The target is the transcriptional regulatory protein AfsQ1, from unclassified Bacteroidota.

Target sequence: MKNKGYKLLIVDDEPEIGELLTYNFRKRGFDVMTAANGFSGMKTLEQFLPDVIILDIMMPFVNGINMCKEIKNDPRFKHIPVLFLSATNNDELINAAKEAGGMKFISKPIHLNLLIDMVVKMQQQDHQDVA

Starting minibinder: SEEEAKKALEKEFEKLKKEQEKLLEEQKKLLEEAEKKWKGSDPEKEKIIKAHQGLNKEMKKILSEMNPPSTRTLRWAVENNAKLVEELKKMLAQ

Structure prediction before any mutation:
């Protein structure tokens, strides 16, 4: 049985972040998948086809900016908004995230209610009939 | 033709899969060498090395389950793993 809800992919190498976000978004009716790195994230993306991606920048192997660039170069996925998480918020990193095609840059520690409100607003806008 | 395109995709996938297997094995050996070099002397490098060892194992498992429709993702993974192997070689040469 398939449950259709707003689909969220979380890519972060810190399990506590994935668990926190999964709990809070599932409680609000989201269909949530997590991945601990960019490679498994891209593999999950192919199967899950999320409506929005929350993506940590600093991950081992392939950082989030590299993953975002690959997402935005793929016709199947380039439309999916990417929200970056980062413990660092210098201008160079913010500009790199924007150039990679990121929609938003969110500083850690995560302001959870603000992040939830942002994603819920995106869900509400996607459900509006704008024909 | 569609059949020729499908055969070309399958051929590219198998080539990339073999290349990724080779890179992951080389990466594993380099990470083992790095672990020996920095054990007990650089806690930050030890943490990074252990994280990459875990990723190496995970990537080998995912690779064994991949099929030709994932060729684009595999190509991206090969490119990045090749860069990582070169970075590990440079780090070990210092």
């Amino acid at each position: 049985m398939k449950n259709k809800g707003y689909k969220l992919l979380i890519v972060d190498d810190e399990p506590e972040i994935g668990e926190l976000l999964t709990y809070n978004f599932r409680k609000r009716g989201f269909d949530v998948m997590t991945a601990a790195n960019g490679f498994s994230g891209m593999k999950t993306l192919e199967q899950f086809l999320p409506d929005v991606i929350i993506l940590d920048i600093m991950m081992p192997f392939v950082n989030g900016i590299n993953m975002c660039k690959e997402i935005k170069n793929d016709p199947r996925f380039k439309h999916i908004p990417v929200l970056f998480l980062s413990a660092t918020n210098n201008d160079e990193l913010i500009n790199a995230a924007k150039e990679a095609g990121g929609m938003k840059f969110i500083s850690k520690p995560i302001h959870l209610n603000l992040l939830i409100d942002m994603v819920v607003k995106m869900q509400q806008q996607d459900h509006q009939d704008v024909a | 033709s569609e059949e020729e395109a499908k055969k070309a995709l399958e051929k590219e996938f198998e080539k990339l899969k073999k290349e990724q297997e080779k890179l992951l094995e080389e990466q594993k050996k380099l990470l083992e060498e790095a672990e020996k070099k920095w054990k007990g002397s650089d806690p930050e490098k030890e943490k990074i090395i252990k994280a990459h060892q875990g990723l190496n194992k995970e990537m080998k498992k995912i690779l064994s389950e991949m099929n030709p429709p994932s060729t684009r993702t595999l190509r991206w993974a090969v490119e990045n793993n090749a860069k990582l192997v070169e970075e590990l070689k440079k780090m070990l040469a210092q």

Every structure and binding outcome here is a computational prediction, and none comes from an assay.

The first round puts serine in place of the binder's Thr73. Set against the starting design, this variant is predicted to be a far weaker binder. Thr73, on the binder's third helix, hydrogen bonds to the target's Glu46, and with serine the complex has no reliable placement. Serine keeps the hydroxyl, so threonine's methyl group may help to orient it. The starting design remains the current lead.

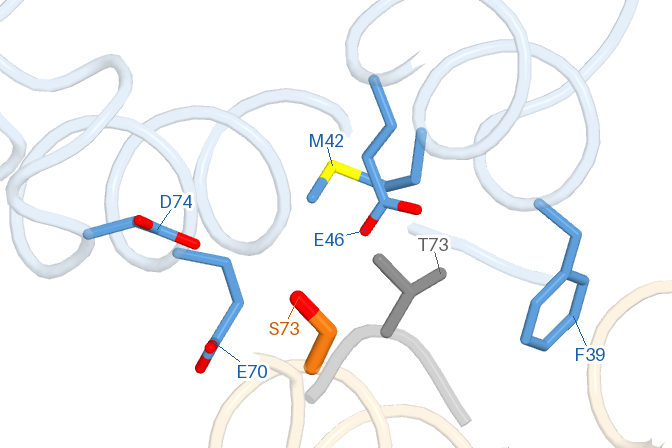
Serine in place of Thr73 near the target's Met42 and Glu46, with the old side chain gray, the new one orange and target residues blue. Dashes in these pictures mark polar contacts in a single prediction; the description keeps to bonds found in a majority of the models.

Next comes lysine in place of Ala8, on the binder's first helix. Predicted affinity turns out much higher. Neither residue makes steady contact with the target, so the contacts don't explain the gain. The Lys8 variant becomes the current lead.

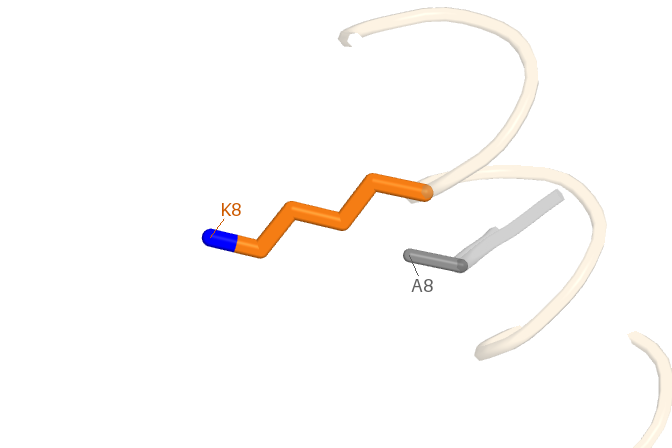
Lysine in place of Ala8, with no target residue close enough to draw.

With asparagine in place of His52, on the second helix, the binder is predicted to underperform the current lead by a wide margin. The histidine ring rests against the target's Phe61, whereas asparagine only grazes Pro60 and Phe61. A small polar amide is probably a poor partner for that aromatic surface. His52 stays.

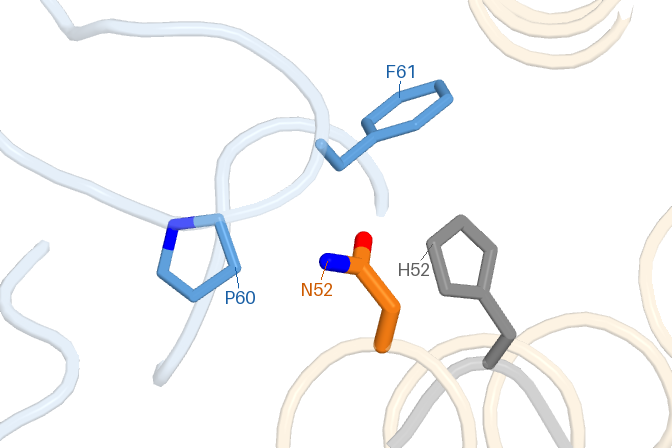
Asparagine in place of His52, beside the target's Pro60 and Phe61.

Given histidine in place of Glu58, also on the second helix, the modelled binder holds the target far less firmly. Glutamate accepts a hydrogen bond from the target's Asn37, while the histidine variant finds no dependable binding position. A stiff ring may be unable to stand in for a flexible arm ending in a carboxylate. Glu58 is kept.

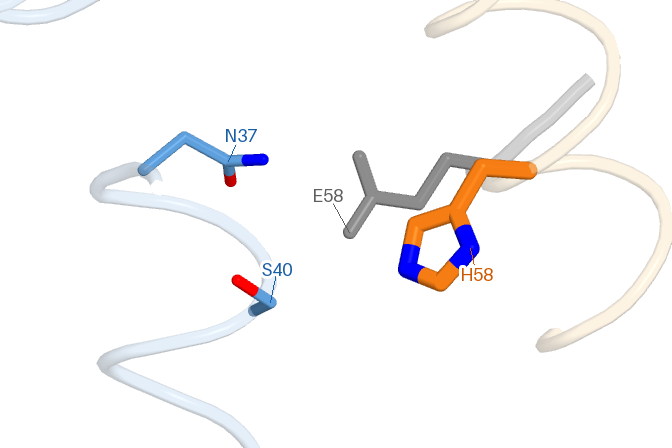
Histidine in place of Glu58 near the target's Asn37 and Ser40, with the variant laid onto the earlier design's pose.

For phenylalanine in place of Asn81, on the third helix, the predicted outcome is a large gain over the current lead. Asparagine hardly reaches the target's Phe39, but the new ring packs against it, plausibly burying a greasy surface that the amide left open. The binder's Glu58 also picks up a hydrogen bond to the target's Ser40. Phe81 joins Lys8 in the current lead.

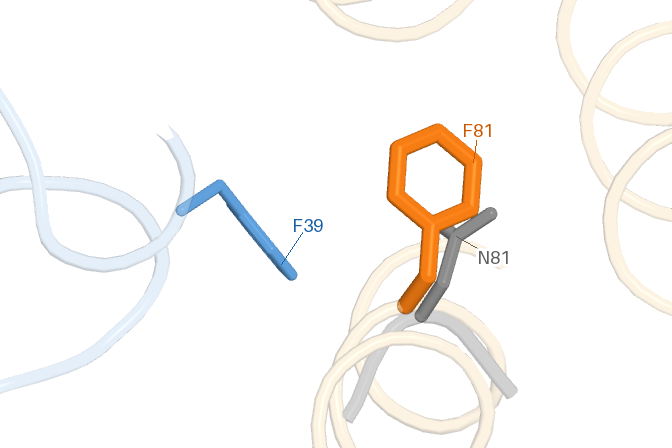
Phenylalanine in place of Asn81, next to the target's Phe39.

The variant with tryptophan in place of Leu84, further along the third helix, is predicted to bind much more weakly than the current lead. Like leucine, tryptophan lies against the target's Phe61, and it adds a hydrogen bond to that residue's backbone.

Elsewhere, though, the contacts shift. The binder's Glu58 loses its bond to the target's Ser40 and leans on Asn37. The binder's Ile62 stops packing against the target's Ser40 and Lys43, while backbone groups at binder positions 62 and 67 bond to that lysine. The bulky indole seems to push the binder out of its better fit, so Leu84 stays.

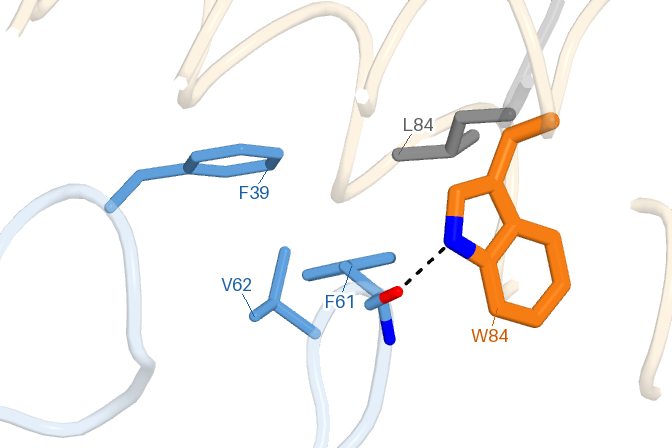
Tryptophan in place of Leu84, with the target's Phe39, Phe61 and Val62.

Following methionine in place of Trp76, computed affinity drops sharply. From the third helix, this tryptophan nestles among the target's Gly38, Phe39, Met42, Val62, Met67 and Glu70, and hydrogen bonds to Asn66. With methionine, no convincing complex emerges. A slim, flexible side chain probably cannot fill the space a broad, flat indole occupies. The current lead keeps Trp76.

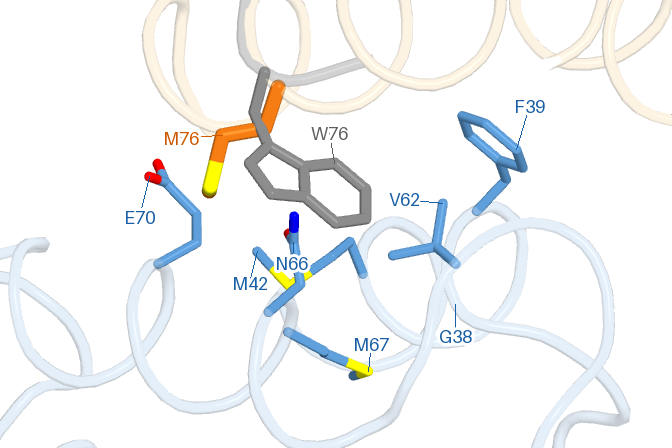
Methionine in place of Trp76, laid onto the earlier design's pose among target residues including Phe39, Met42 and Asn66.

The next round combines glutamate in place of Pro69 with phenylalanine in place of Ala77. The pair is predicted to outperform the current lead. Position 69, in the loop before the third helix, only brushes the target's Arg76 with either residue. On the helix itself, Ala77 touches the target's Phe39, and the larger Phe77 extends to Met42 as well. The binder's Trp76 also gains packing against the target's Asn66.

Fuller coverage of a hydrophobic patch is a plausible explanation, but the substitutions arrive together and neither can take the credit alone. Both enter the current lead.

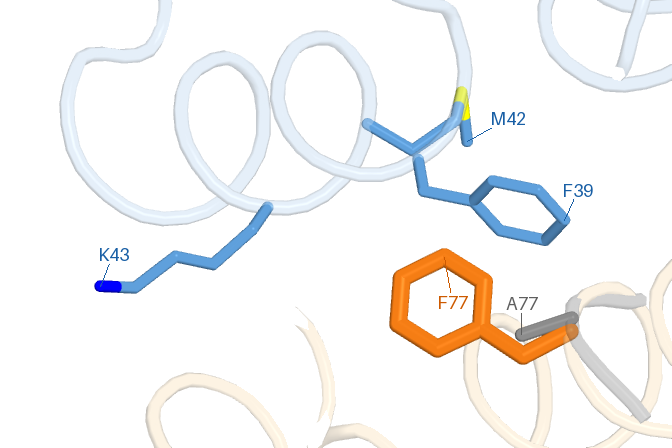
Phenylalanine in place of Ala77, facing the target's Phe39, Met42 and Lys43.

Histidine in place of Glu58 returns on this updated background, and the binder is expected to grip the target less firmly. Here glutamate hydrogen bonds to both Asn37 and Ser40 of the target. Histidine makes neither bond and only skims Ser40, and the binder's Phe77 loses touch with the target's Met42. The loss is milder than before, but again suggests that the carboxylate suits this polar spot. Glu58 remains.

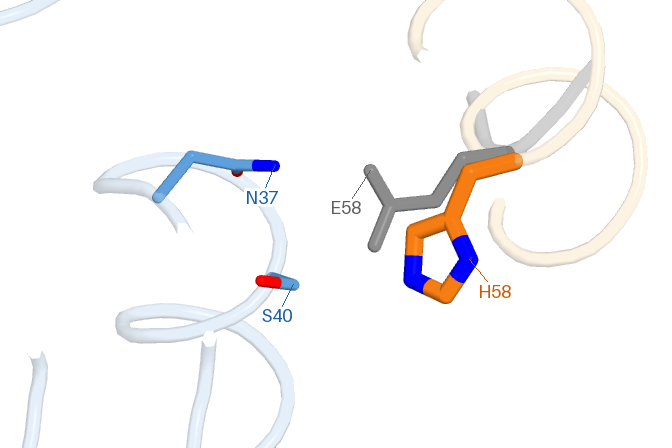
Histidine in place of Glu58, beside the target's Asn37 and Ser40.

With glutamine in place of Asn80, on the third helix, the predicted result is a wash. Both amides sit against the target's Phe39 and Val62, but the longer one gives up the hydrogen bond to Asn66. The binder's Trp76 also loses its contacts with the target's Phe39 and Asn66, hydrogen bond included. Those bonds to Asn66 therefore appear dispensable here. The current lead retains Asn80.

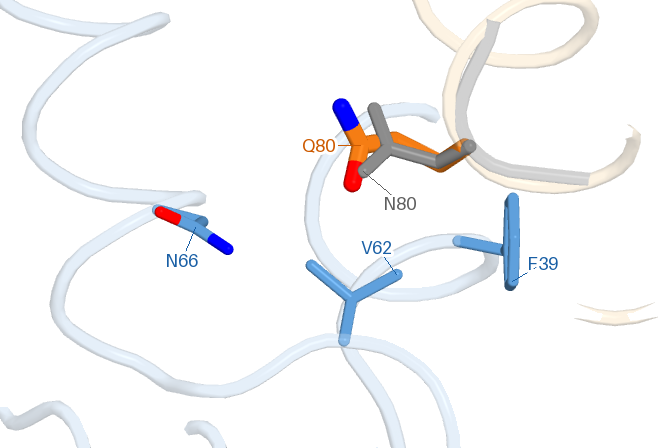
Glutamine in place of Asn80, near the target's Phe39, Val62 and Asn66.

A variant with tryptophan in place of Phe81 is predicted to be about as strong a binder as the current lead. The indole packs against the target's Phe39 just as the phenyl ring does. There seems to be room for a larger aromatic, but no new partner for it to reach. Phe81 is kept.

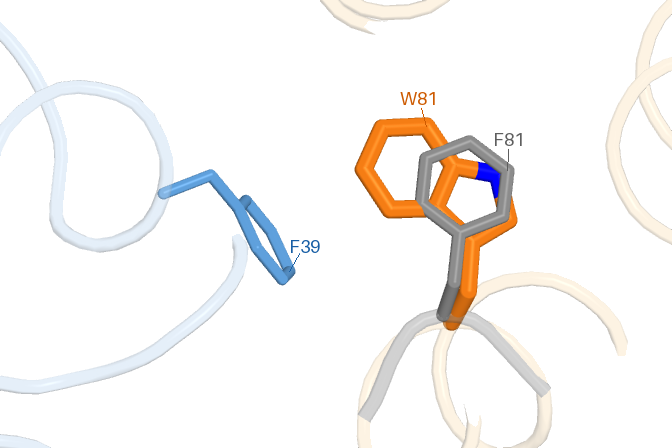
Tryptophan in place of Phe81, against the target's Phe39.

After leucine in place of Trp76, predicted affinity is far lower. Of the pocket that tryptophan fills, leucine touches only the target's Glu70. The binder's Arg72 loses its salt bridge to that glutamate, and its Asn80 no longer bonds to the target's Asn66. A new contact from the binder's Ile62 to the target's Phe39 does not compensate. As with methionine, hydrophobicity seems insufficient without the indole's size and shape. Trp76 stays.

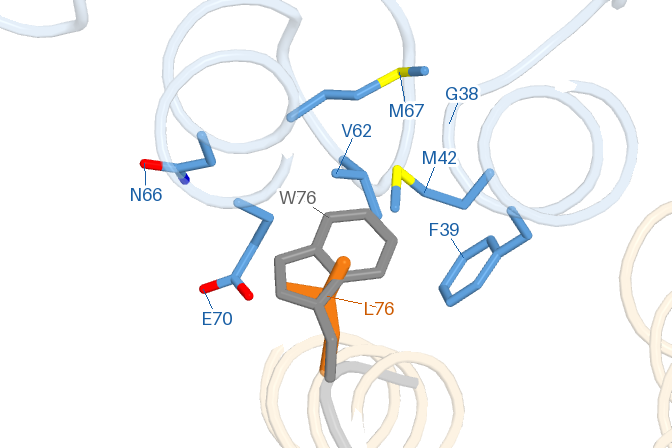
Leucine in place of Trp76, among target residues including Phe39, Met42, Asn66 and Glu70.

With methionine in place of Phe77, the binder is predicted to perform much like the current lead. Methionine keeps the contact with the target's Phe39 and trades Met42 for Lys43. The binder's Thr73 now touches that target methionine, while its Trp76 loses some packing on the target's Asn66. Position 77 apparently accepts a sizeable hydrophobic side chain with or without a ring. The current lead keeps Phe77.

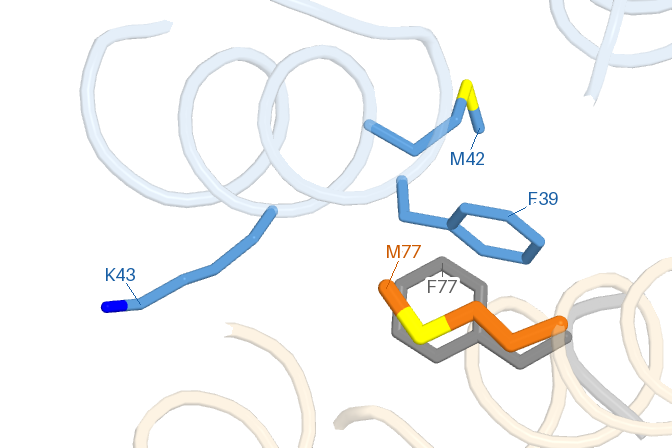
Methionine in place of Phe77, with the target's Phe39, Met42 and Lys43.

Carrying threonine in place of Leu55, on the second helix, the modelled binder holds the target less firmly. Leucine spans the target's Phe39 and Phe61, while the shorter, more polar threonine reaches only Phe61. The binder's Trp76 also slips off the target's Phe39. Less cover for that ring likely accounts for the loss, and Leu55 is retained.

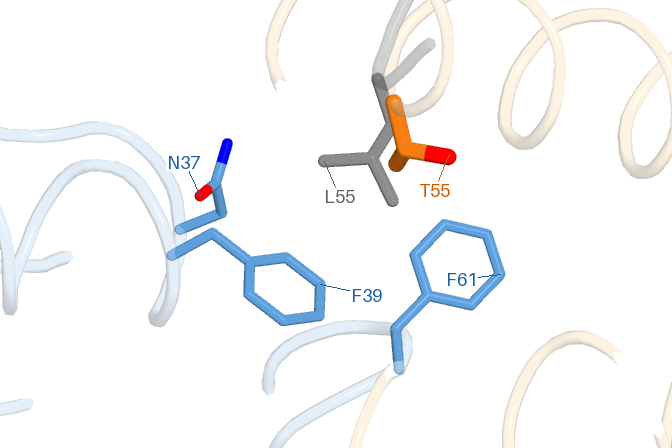
Threonine in place of Leu55, near the target's Asn37, Phe39 and Phe61.

For tyrosine in place of Leu55, the computed outcome is a large loss against the current lead. Tyrosine touches both target phenylalanines and adds Asn37, yet the binder's Trp76 again loses contact with the target's Phe39. Touching more does not mean fitting better. With a smaller and a larger residue both faring worse, the site seems matched to leucine's size and shape, and Leu55 stays.

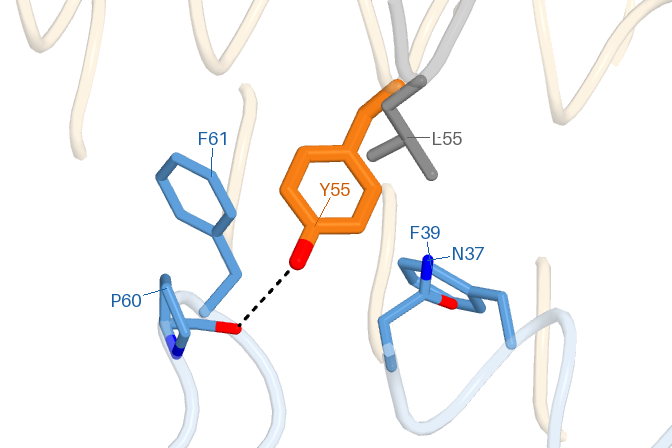
Tyrosine in place of Leu55, among the target's Asn37, Phe39, Pro60 and Phe61.

Another round pairs threonine in place of Glu58 with asparagine in place of Ile62, both on the second helix. This variant is predicted to be a weaker binder than the current lead. Threonine only just reaches the target's Asn37 and Ser40, forfeiting glutamate's hydrogen bonds. Asparagine keeps isoleucine's contact with the target's Lys43 but not with Ser40.

The binder's Glu65 gains packing on that lysine, while its Phe77 leaves the target's Met42. The missing hydrogen bonds echo the histidine result, though either substitution could be responsible. Neither is carried forward.

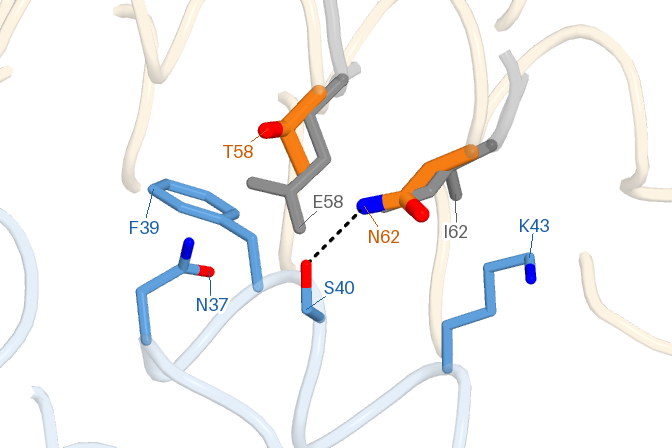
Threonine in place of Glu58 and asparagine in place of Ile62, near the target's Asn37, Ser40 and Lys43.

Following tyrosine in place of Phe81, predicted affinity is essentially unchanged. The ring still lies against the target's Phe39, and the added hydroxyl gains no bond to the target. Since phenylalanine, tryptophan and tyrosine fare alike, a ring against Phe39 seems to be what counts. Phe81 remains.

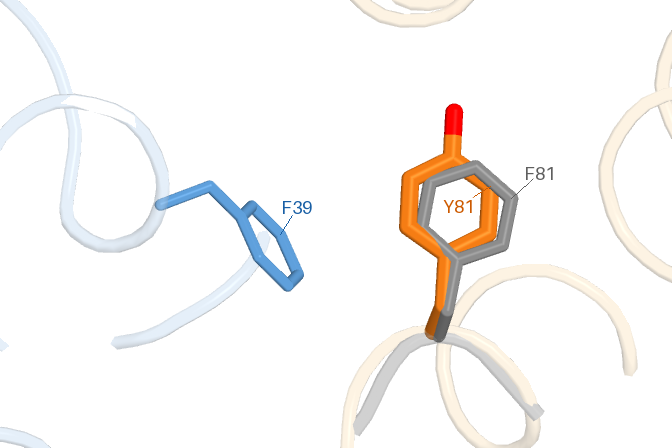
Tyrosine in place of Phe81, beside the target's Phe39.

With aspartate in place of Trp76, the binder is predicted to fall far short of the current lead. Tryptophan's broad contact with the pocket gives way to a complex with no trustworthy arrangement. Aspartate is small, like the other replacements here, and would also bring a negative charge into a largely hydrophobic hollow beside the target's Glu70. Trp76 is kept.

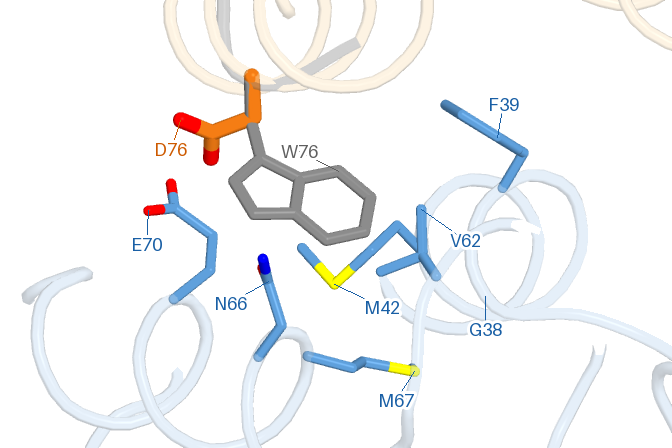
Aspartate in place of Trp76, laid onto the earlier design's pose near the target's Phe39, Met42, Met67 and Glu70.

Given glutamine in place of Glu65, on the second helix, the binder is expected to hold the target about as firmly as before. Glutamate forms a salt bridge with the target's Lys43, which neutral glutamine scarcely contacts. The bridge apparently adds little, perhaps because water competes for both charges. The current lead is unchanged.

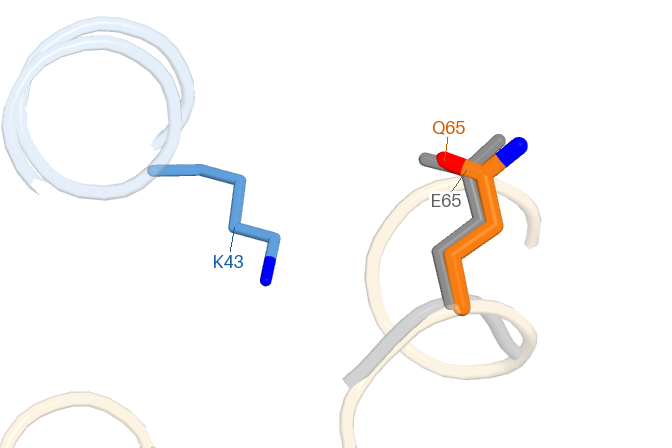
Glutamine in place of Glu65, next to the target's Lys43.

The best design overall carries Lys8, Glu69, Phe77 and Phe81. It has a confidently modelled interface and is predicted to bind far better than the starting design.

Final sequence: SEEEAKKKLEKEFEKLKKEQEKLLEEQKKLLEEAEKKWKGSDPEKEKIIKAHQGLNKEMKKILSEMNPESTRTLRWFVENFAKLVEELKKMLAQ

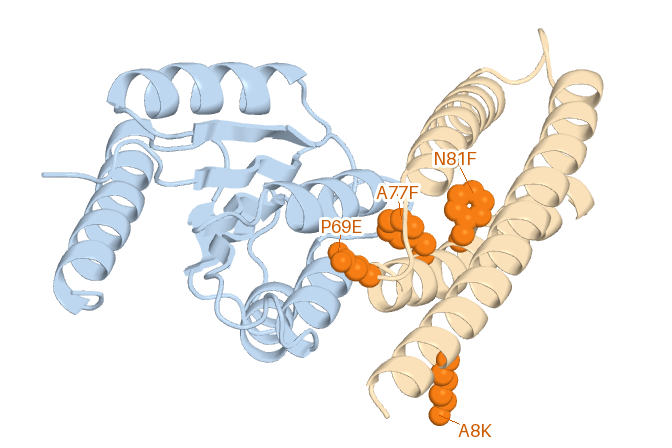
The whole final complex, with the target pale blue, the binder pale orange and side chains that differ from the start as orange spheres.

Against this target, the predictions favor close-fitting hydrophobic cover around Phe39, Met42 and Phe61. The anchor is the binder's Trp76, for which methionine, leucine and aspartate are all poor substitutes. Binder position 81 wants an aromatic ring against the target's Phe39, and position 77 does equally well with phenylalanine or methionine. Around the target's Phe61, the predictions prefer histidine at binder position 52 and leucine at 55 and 84.

Among polar contacts, they favor the binder's Glu58 bonding to the target's Asn37 and Ser40, and the binder's Thr73 bonding to the target's Glu46. The binder's Arg72 pairs with the target's Glu70 and Asp74, though it is never varied. Binder positions 65 and 80 both tolerate glutamine, and Lys8 is favored for reasons the interface doesn't reveal.

The predictions argue against shrinking the side chains at binder positions 52, 55, 73 and 76, giving up the carboxylate at 58, or forcing large rings into 55 and 84, even when those rings make new contacts.